Scientist: The target is a macro domain-containing protein from Bacillales, or possibly one domain of it: MIKHMKGNLLLSDCNIIGHQANCFSTMGSGIAHQIAKMYPIARNSDTNYPAQPRDRLGSCSYAVCKHEMGEGRIAVFNLYGQYDYGRENKTYTNYQGLRSALNKMMQFVQLLEEREVIPNPKIGLPYRIGAGLARGQWTIIESMIKEVSDFHGRTIYLYEL

The starting minibinder is: MKKYEYYIVIFKFDGKYQVAVEFYNPKKDDAFGVLVYGDLTEEEAKEKAEEAEEKFKEFLEKL

The predicted pose of the binder on its target:
Amino acid sequence: MIKHMKGNLLLSDCNIIGHQANCFSTMGSGIAHQIAKMYPIARNSDTNYPAQPRDRLGSCSYAVCKHEMGEGRIAVFNLYGQYDYGRENKTYTNYQGLRSALNKMMQFVQLLEEREVIPNPKIGLPYRIGAGLARGQWTIIESMIKEVSDFHGRTIYLYEL
Amino acid sequence: MKKYEYYIVIFKFDGKYQVAVEFYNPKKDDAFGVLVYGDLTEEEAKEKAEEAEEKFKEFLEKL
Repeated sequence: MIKHMKGNLLLSDCNIIGHQANCFSTMGSGIAHQIAKMYPIARNSDTNYPAQPRDRLGSCSYAVCKHEMGEGRIAVFNLYGQYDYGRENKTYTNYQGLRSALNKMMQFVQLLEEREVIPNPKIGLPYRIGAGLARGQWTIIESMIKEVSDFHGRTIYLYEL
Repeated sequence: MKKYEYYIVIFKFDGKYQVAVEFYNPKKDDAFGVLVYGDLTEEEAKEKAEEAEEKFKEFLEKL
């Protein structure tokens, strides 16, 4: 199931967080900028991705480190749900790419739990992920997140400021 | 100089294989990585892991 929450995702008790990233390693605006400030190691995974930009779409990179807002560890995922970025009047979100990246994240969360790296995962995403500057349709993205959540049998929390 | 050890992680989910490349810092006990390939057969995962390892050797010289 998905649950809508009011609050700042980065100040929450979520220990699995994701955000939509472009394939050119620009964590310069929005929640991506805030993530890079709080968890600089997440920028390392994005900048050191060993594939060309065109090959990143539909994949993800991650960082696992000390949780700044709680006990234990946090995993931060850069979800490559868009190829490029900009302010043009077009949709930058690739829906199949975002779905693929989310599924990969959910599969890795199972590994993190099984190995007790993060034994009690709580998964958070920004409300309207992919629907802000990337101009994706939120009704499509929300339905897709619900499908991914149901397939993996895990609640996904959507945080709205 | 070198803070990170690297690992090619192959893991199974729902009968299919995934490949990640992970960089681990034993002093800080933190890691970062890329989850590059999914939905693979076991044979495909071995092939993709070899490809990733070759690419990382060049990359490691830059870290």

Colleague: However plausible they seem, all the structures and binding effects here are computed rather than measured.

Scientist: Would you expect editing the binder from V to I at position 9 and V to H at position 34 to destabilise the complex?

Colleague: No, it is predicted to be stabilised, so this mutant becomes the reference. I9 reaches target L111, which valine only grazes. H34, on the binder's third strand, keeps valine's contacts with target Y49, P50 and S61. Its ring may cover them better, but either edit could be responsible.

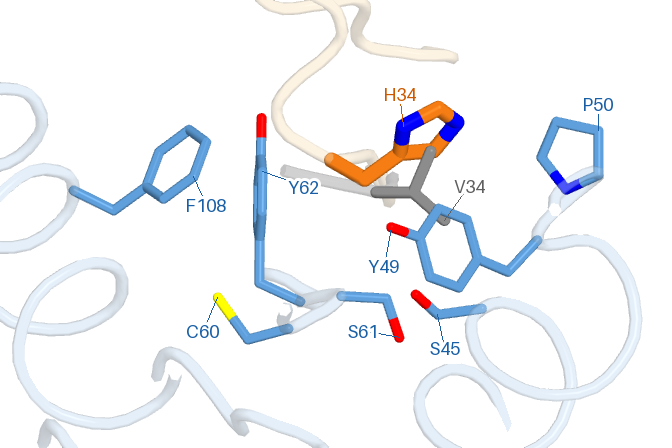
V to H at position 34 near target Y49, P50 and S61, with the old side chain gray, the new one orange and target residues blue. Throughout, dashed lines are the polar contacts of just the one model drawn; only those that persist from model to model count as bonds in the text.

Scientist: Would F to A at position 11, Q to M at 18, G to F at 33 and H to N at 34 loosen the hold?

Colleague: Yes, the modelled hold loosens greatly, and the pose shifts. A11 loses target Q107 and F108, though M18 now touches both. N34 trades target S61 for a hydrogen bond to N48's backbone. F33 presses against target Y62 and V64, perhaps crowding the place where binder and target strands pair.

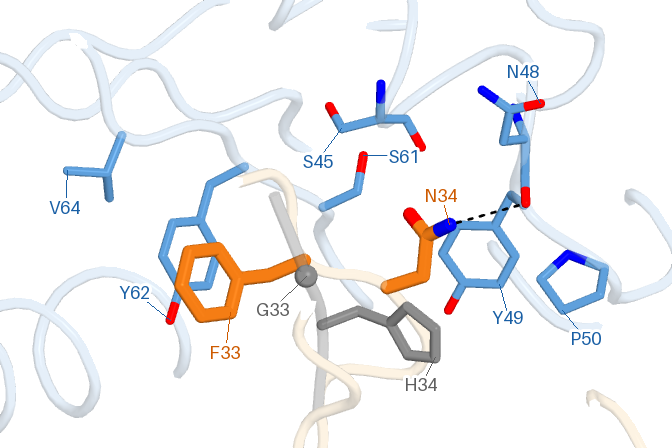
H to N at position 34 and G to F at 33, with target N48, Y49, P50, S61, Y62 and V64.

Scientist: What happens to binding with D to K at position 14 and H to F at 34?

Colleague: It is predicted to go up, making this the reference. In a binder loop, K14 lies against target F151 and hydrogen-bonds to its backbone, where aspartate hardly reaches. F34 adds target N48 to histidine's contacts, and its nonpolar ring plausibly suits Y49 and P50. Both edits may contribute.

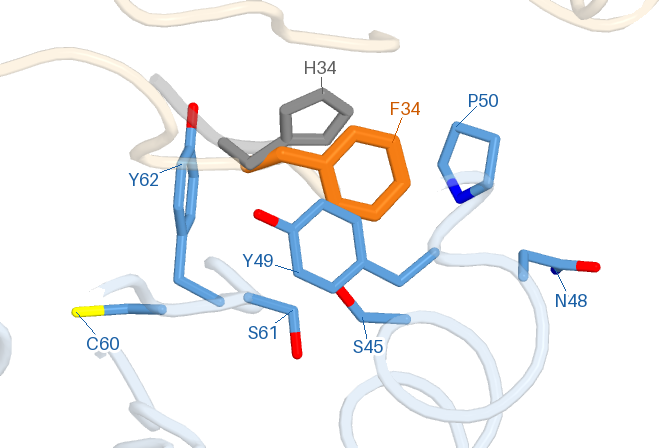
H to F at position 34, with target N48, Y49, P50 and S61.

Scientist: Verdict on Y to F at position 4 and F to W at 11?

Colleague: Predicted neutral, so the reference stays. Neither residue at 4 steadily touches the target. W11 keeps phenylalanine's packing on target Q107, F108 and L111 and adds a hydrogen bond to Q107's backbone, without evident benefit.

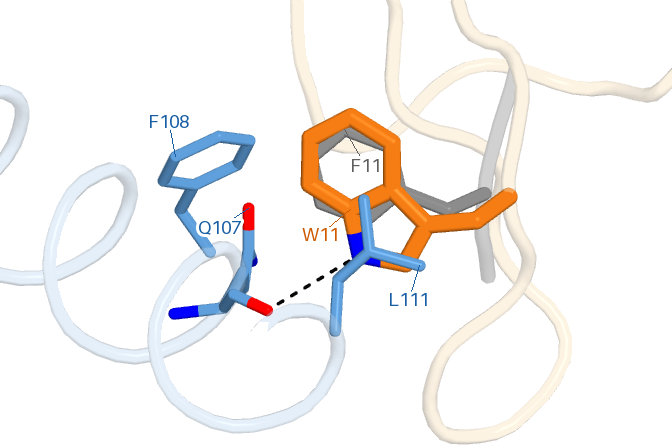
F to W at position 11, with target Q107, F108 and L111.

Scientist: Is G to N at position 33 with F to M at 56 likely to gain or lose affinity?

Colleague: Likely to lose a great deal, though the prediction finds no reliable placement, so the new contacts are unknown. In the reference, G33 hydrogen-bonds to target S45 and Y62 through its backbone, and F56, on the binder's helix, rests on target P50. Asparagine may not fit glycine's space.

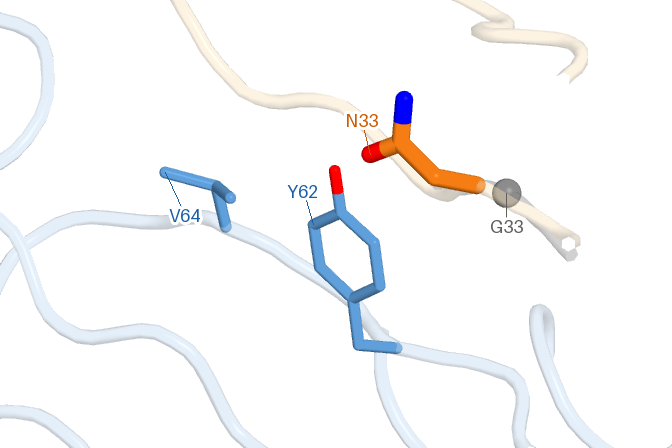
G to N at position 33, with target Y62 and V64.

Scientist: How does a mutant with K to I at position 16, E to N at 22, D to P at 30 and G to A at 38 compare with the reference?

Colleague: Its predicted affinity falls far short. N22 keeps the hydrogen bond to target Y62 but no longer packs against it. P30 touches target I41 and C65 as aspartate does, I16 remains peripheral, and A38 gains target K104. These small differences hardly explain the drop, though proline might strain the strand.

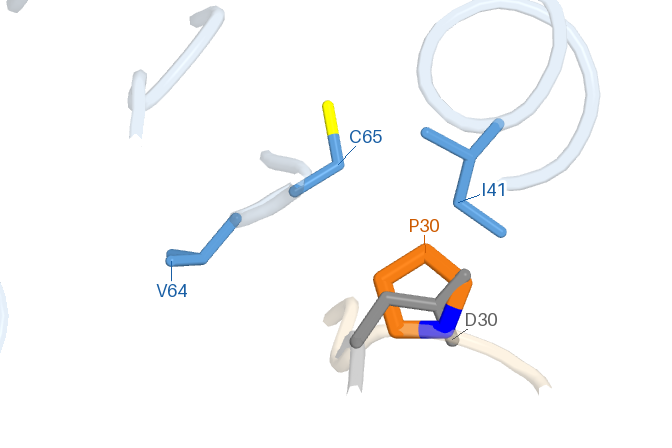
D to P at position 30, with target I41, V64 and C65.

Scientist: Would A to V at position 31 and L to I at 35 destabilise the complex?

Colleague: Yes, it is likely destabilised. Both retain their backbone hydrogen bonds, to target V64 and C60 respectively. However, L35 nestles among target C60, Y62, F77, K104 and F108, and I35 misses F77. Branching closer to the backbone may shorten its reach into that pocket.

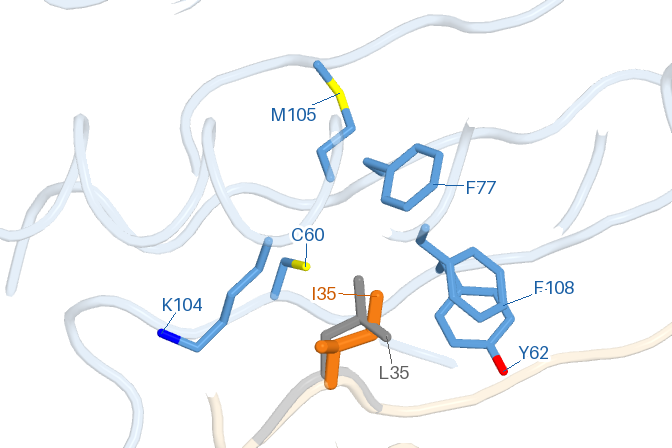
L to I at position 35, with target C60, Y62, F77, K104 and F108.

Scientist: Would K to M at position 16, Q to F at 18, F to N at 34 and L to M at 35 loosen the hold?

Colleague: Yes, sharply, in the prediction. M16 makes no steady contact, and F18 cannot keep glutamine's hydrogen bond to target Q107. N34 lets go of target N48 and P50, and M35 of Y62 and F77. Thinner packing at these neighbouring positions is a plausible cause.

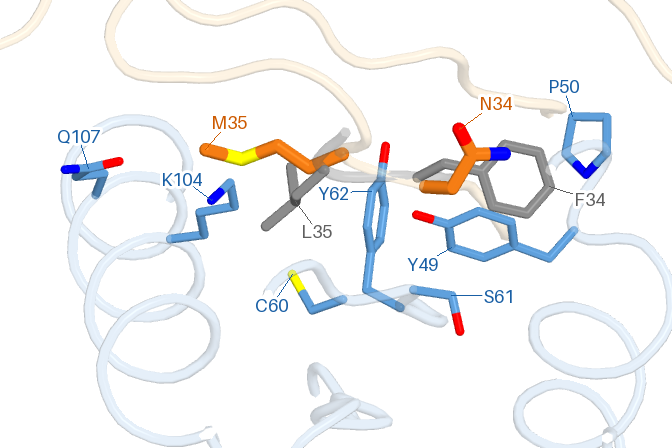
L to M at position 35 and F to N at 34, with target Y49, P50, C60, S61, Y62 and K104.

Scientist: What happens with F to Q at position 13 and F to Y at 56?

Colleague: Predicted binding goes down. Y56 still rests on target P50. Q13, on the first strand, keeps target Q107 and Q110 but loses F151 and H152, suggesting that those rings prefer an aromatic partner.

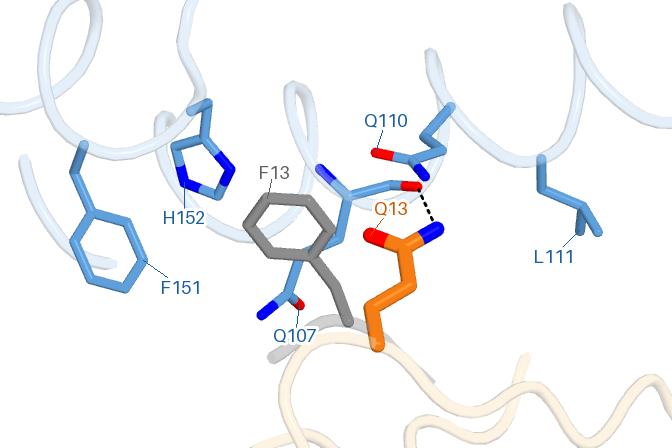
F to Q at position 13, with target Q107, Q110, F151 and H152.

Scientist: Verdict on K to V at position 14 and F to H at 59?

Colleague: Neutral by prediction, and neither is kept. V14 loses contact with target F151. H59 stays on target P50 and swaps packing on N48 for a hydrogen bond to its backbone. Either the effects cancel or both positions are tolerant.

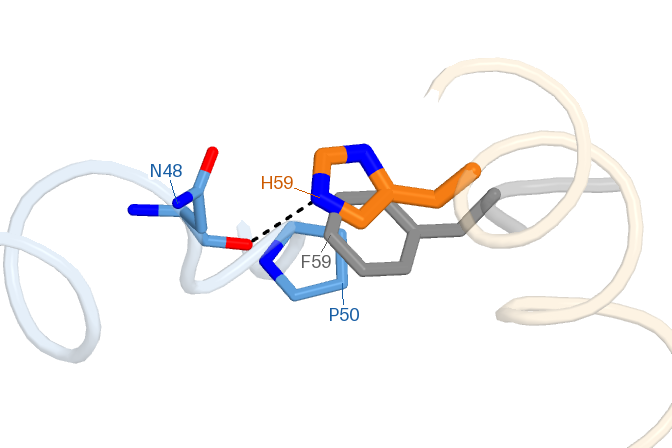
F to H at position 59, with target N48 and P50.

Scientist: Would L to S at position 35 and Y to E at 37 gain or lose affinity?

Colleague: They are expected to lose it. Position 37 only brushes target K104 either way. S35 keeps the backbone bond to target C60, but packs only against K104, probably leaving the aromatic pocket unfilled.

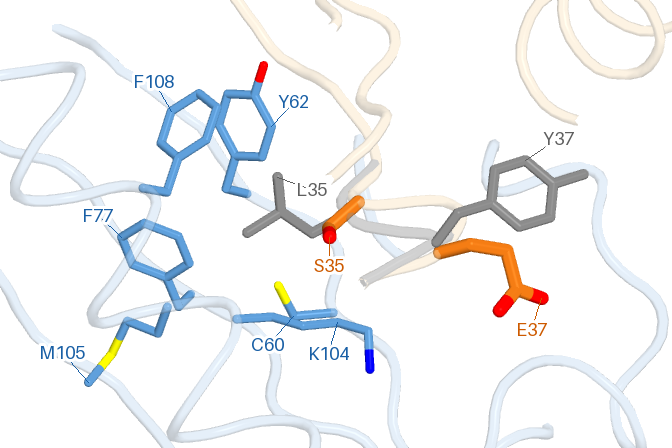
L to S at position 35 and Y to E at 37, with target C60, Y62, F77, K104 and F108.

Scientist: How does D to G at position 29 with A to L at 31 compare?

Colleague: It is predicted to fall well below the reference. G29 forfeits the salt bridge to target R73, and a new one between binder E22 and target R115 apparently fails to compensate. L31 keeps its backbone bond to target V64 while pressing against that residue, so crowding may also matter.

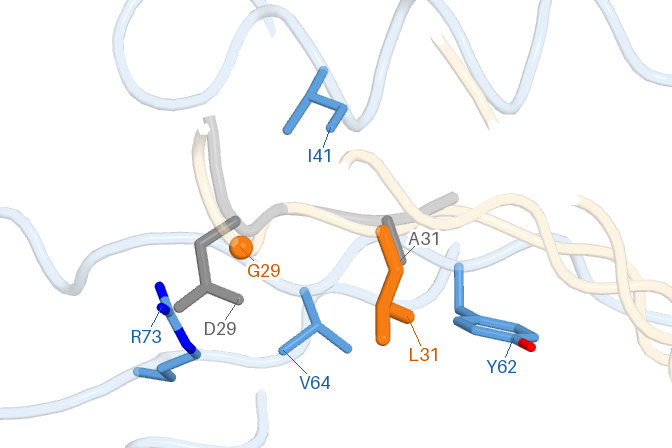
A to L at position 31 and D to G at 29, with target V64 and R73.

Scientist: Would I to Q at position 9 and G to S at 33 destabilise the complex?

Colleague: Yes, severely, as modelled. Position 9 is marginal with either residue. S33 still pairs with target Y62 but now packs against it, and the bond to target S45 disappears. Every replacement of G33 has fared badly, suggesting there is no room for a side chain, although none comes alone.

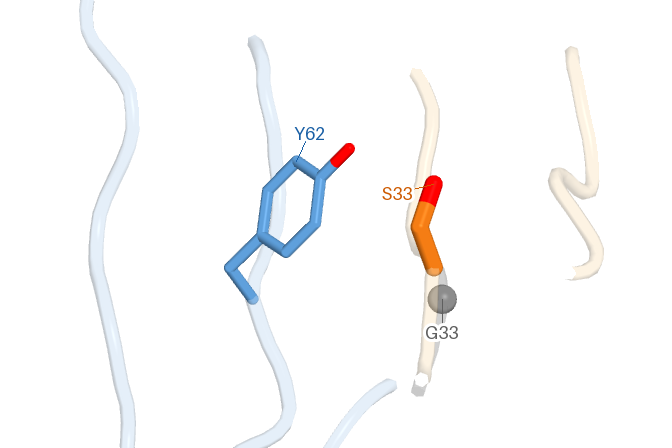
G to S at position 33, with target Y62.

Scientist: Would F to A at position 34 and L to S at 35 loosen the hold?

Colleague: Yes, the computed hold is far looser. A34 loses target N48, and S35 loses all of leucine's packing, keeping only the backbone bond to target C60. Strand pairing seems insufficient without large nonpolar side chains here.

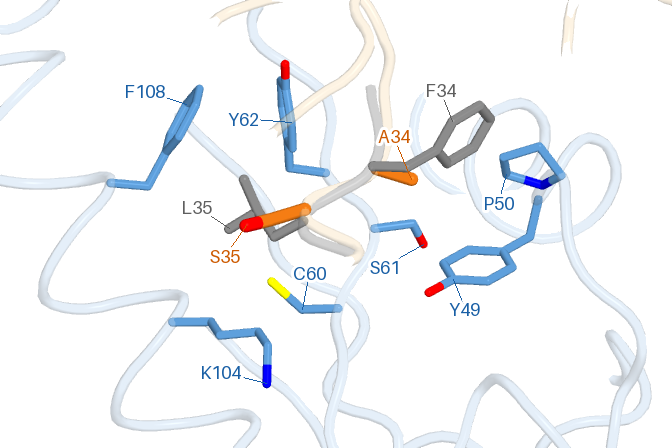
L to S at position 35 and F to A at 34, with target Y49, P50, C60, Y62 and F108.

Scientist: What happens with F to W at position 11, F to Y at 13, F to W at 32 and F to L at 59?

Colleague: Predicted binding rises, and this becomes the reference. F32 packs only on target S45, whereas W32 also spreads across I41, N48 and A63. Y13 loses target F151 but hydrogen-bonds to H152, and L59 keeps P50 while losing N48. W11 again bonds to target Q107's backbone. Its earlier mutant is neutral, so the gain more plausibly comes from W32 or Y13.

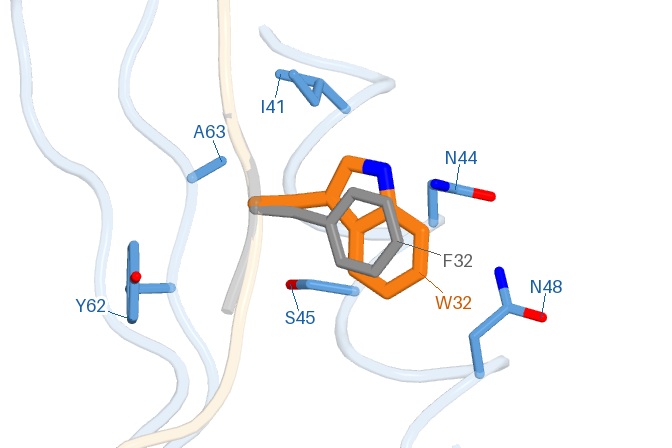
F to W at position 32, with target I41, S45, N48 and A63.

Scientist: Verdict on Y to F at position 4 and Q to Y at 18?

Colleague: Predicted detrimental. F4 gives up only a faint touch on target N44. Y18 packs on target Q107 as glutamine does, but binder D39 loses its hydrogen bond to Q107, perhaps disturbed by the bulkier ring.

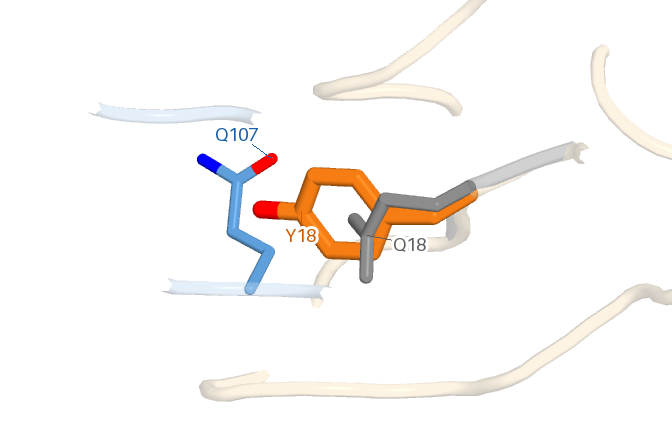
Q to Y at position 18, with target Q107.

Scientist: Which design is best overall?

Colleague: The current reference, carrying I9, W11, Y13, K14, W32, F34 and L59. It has a confidently modelled interface and is predicted to bind far better than the start: MKKYEYYIIIWKYKGKYQVAVEFYNPKKDDAWGFLVYGDLTEEEAKEKAEEAEEKFKELLEKL

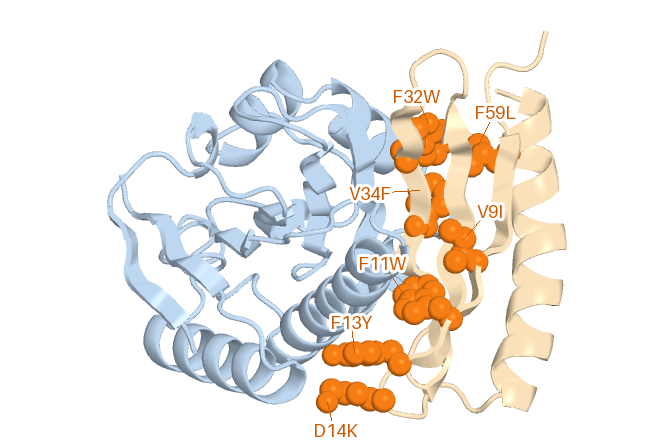
The final complex, with the target pale blue, the binder pale orange and side chains that differ from the start as orange spheres.

Scientist: What does this target want from a binder?

Colleague: The predictions favor a strand pairing through binder positions 31, 33 and 35 with target V64, Y62 and C60. Along it, they favor alanine at 31, glycine at 33, large aromatics at 32 and 34 covering target I41 to P50, and leucine at 35 reaching target F77. Aromatics at 11 and 13 suit the target's Q107 helix and H152, while D29 pairs with target R73 and E22 with Y62.

Since the edits come in groups, individual preferences remain inferences. The patterns to avoid are any side chain at 33, bulk at 31 or 18, proline at 30, small polar residues at 34 or 35, and losing the ring at 11 or 13 or the charge at 29.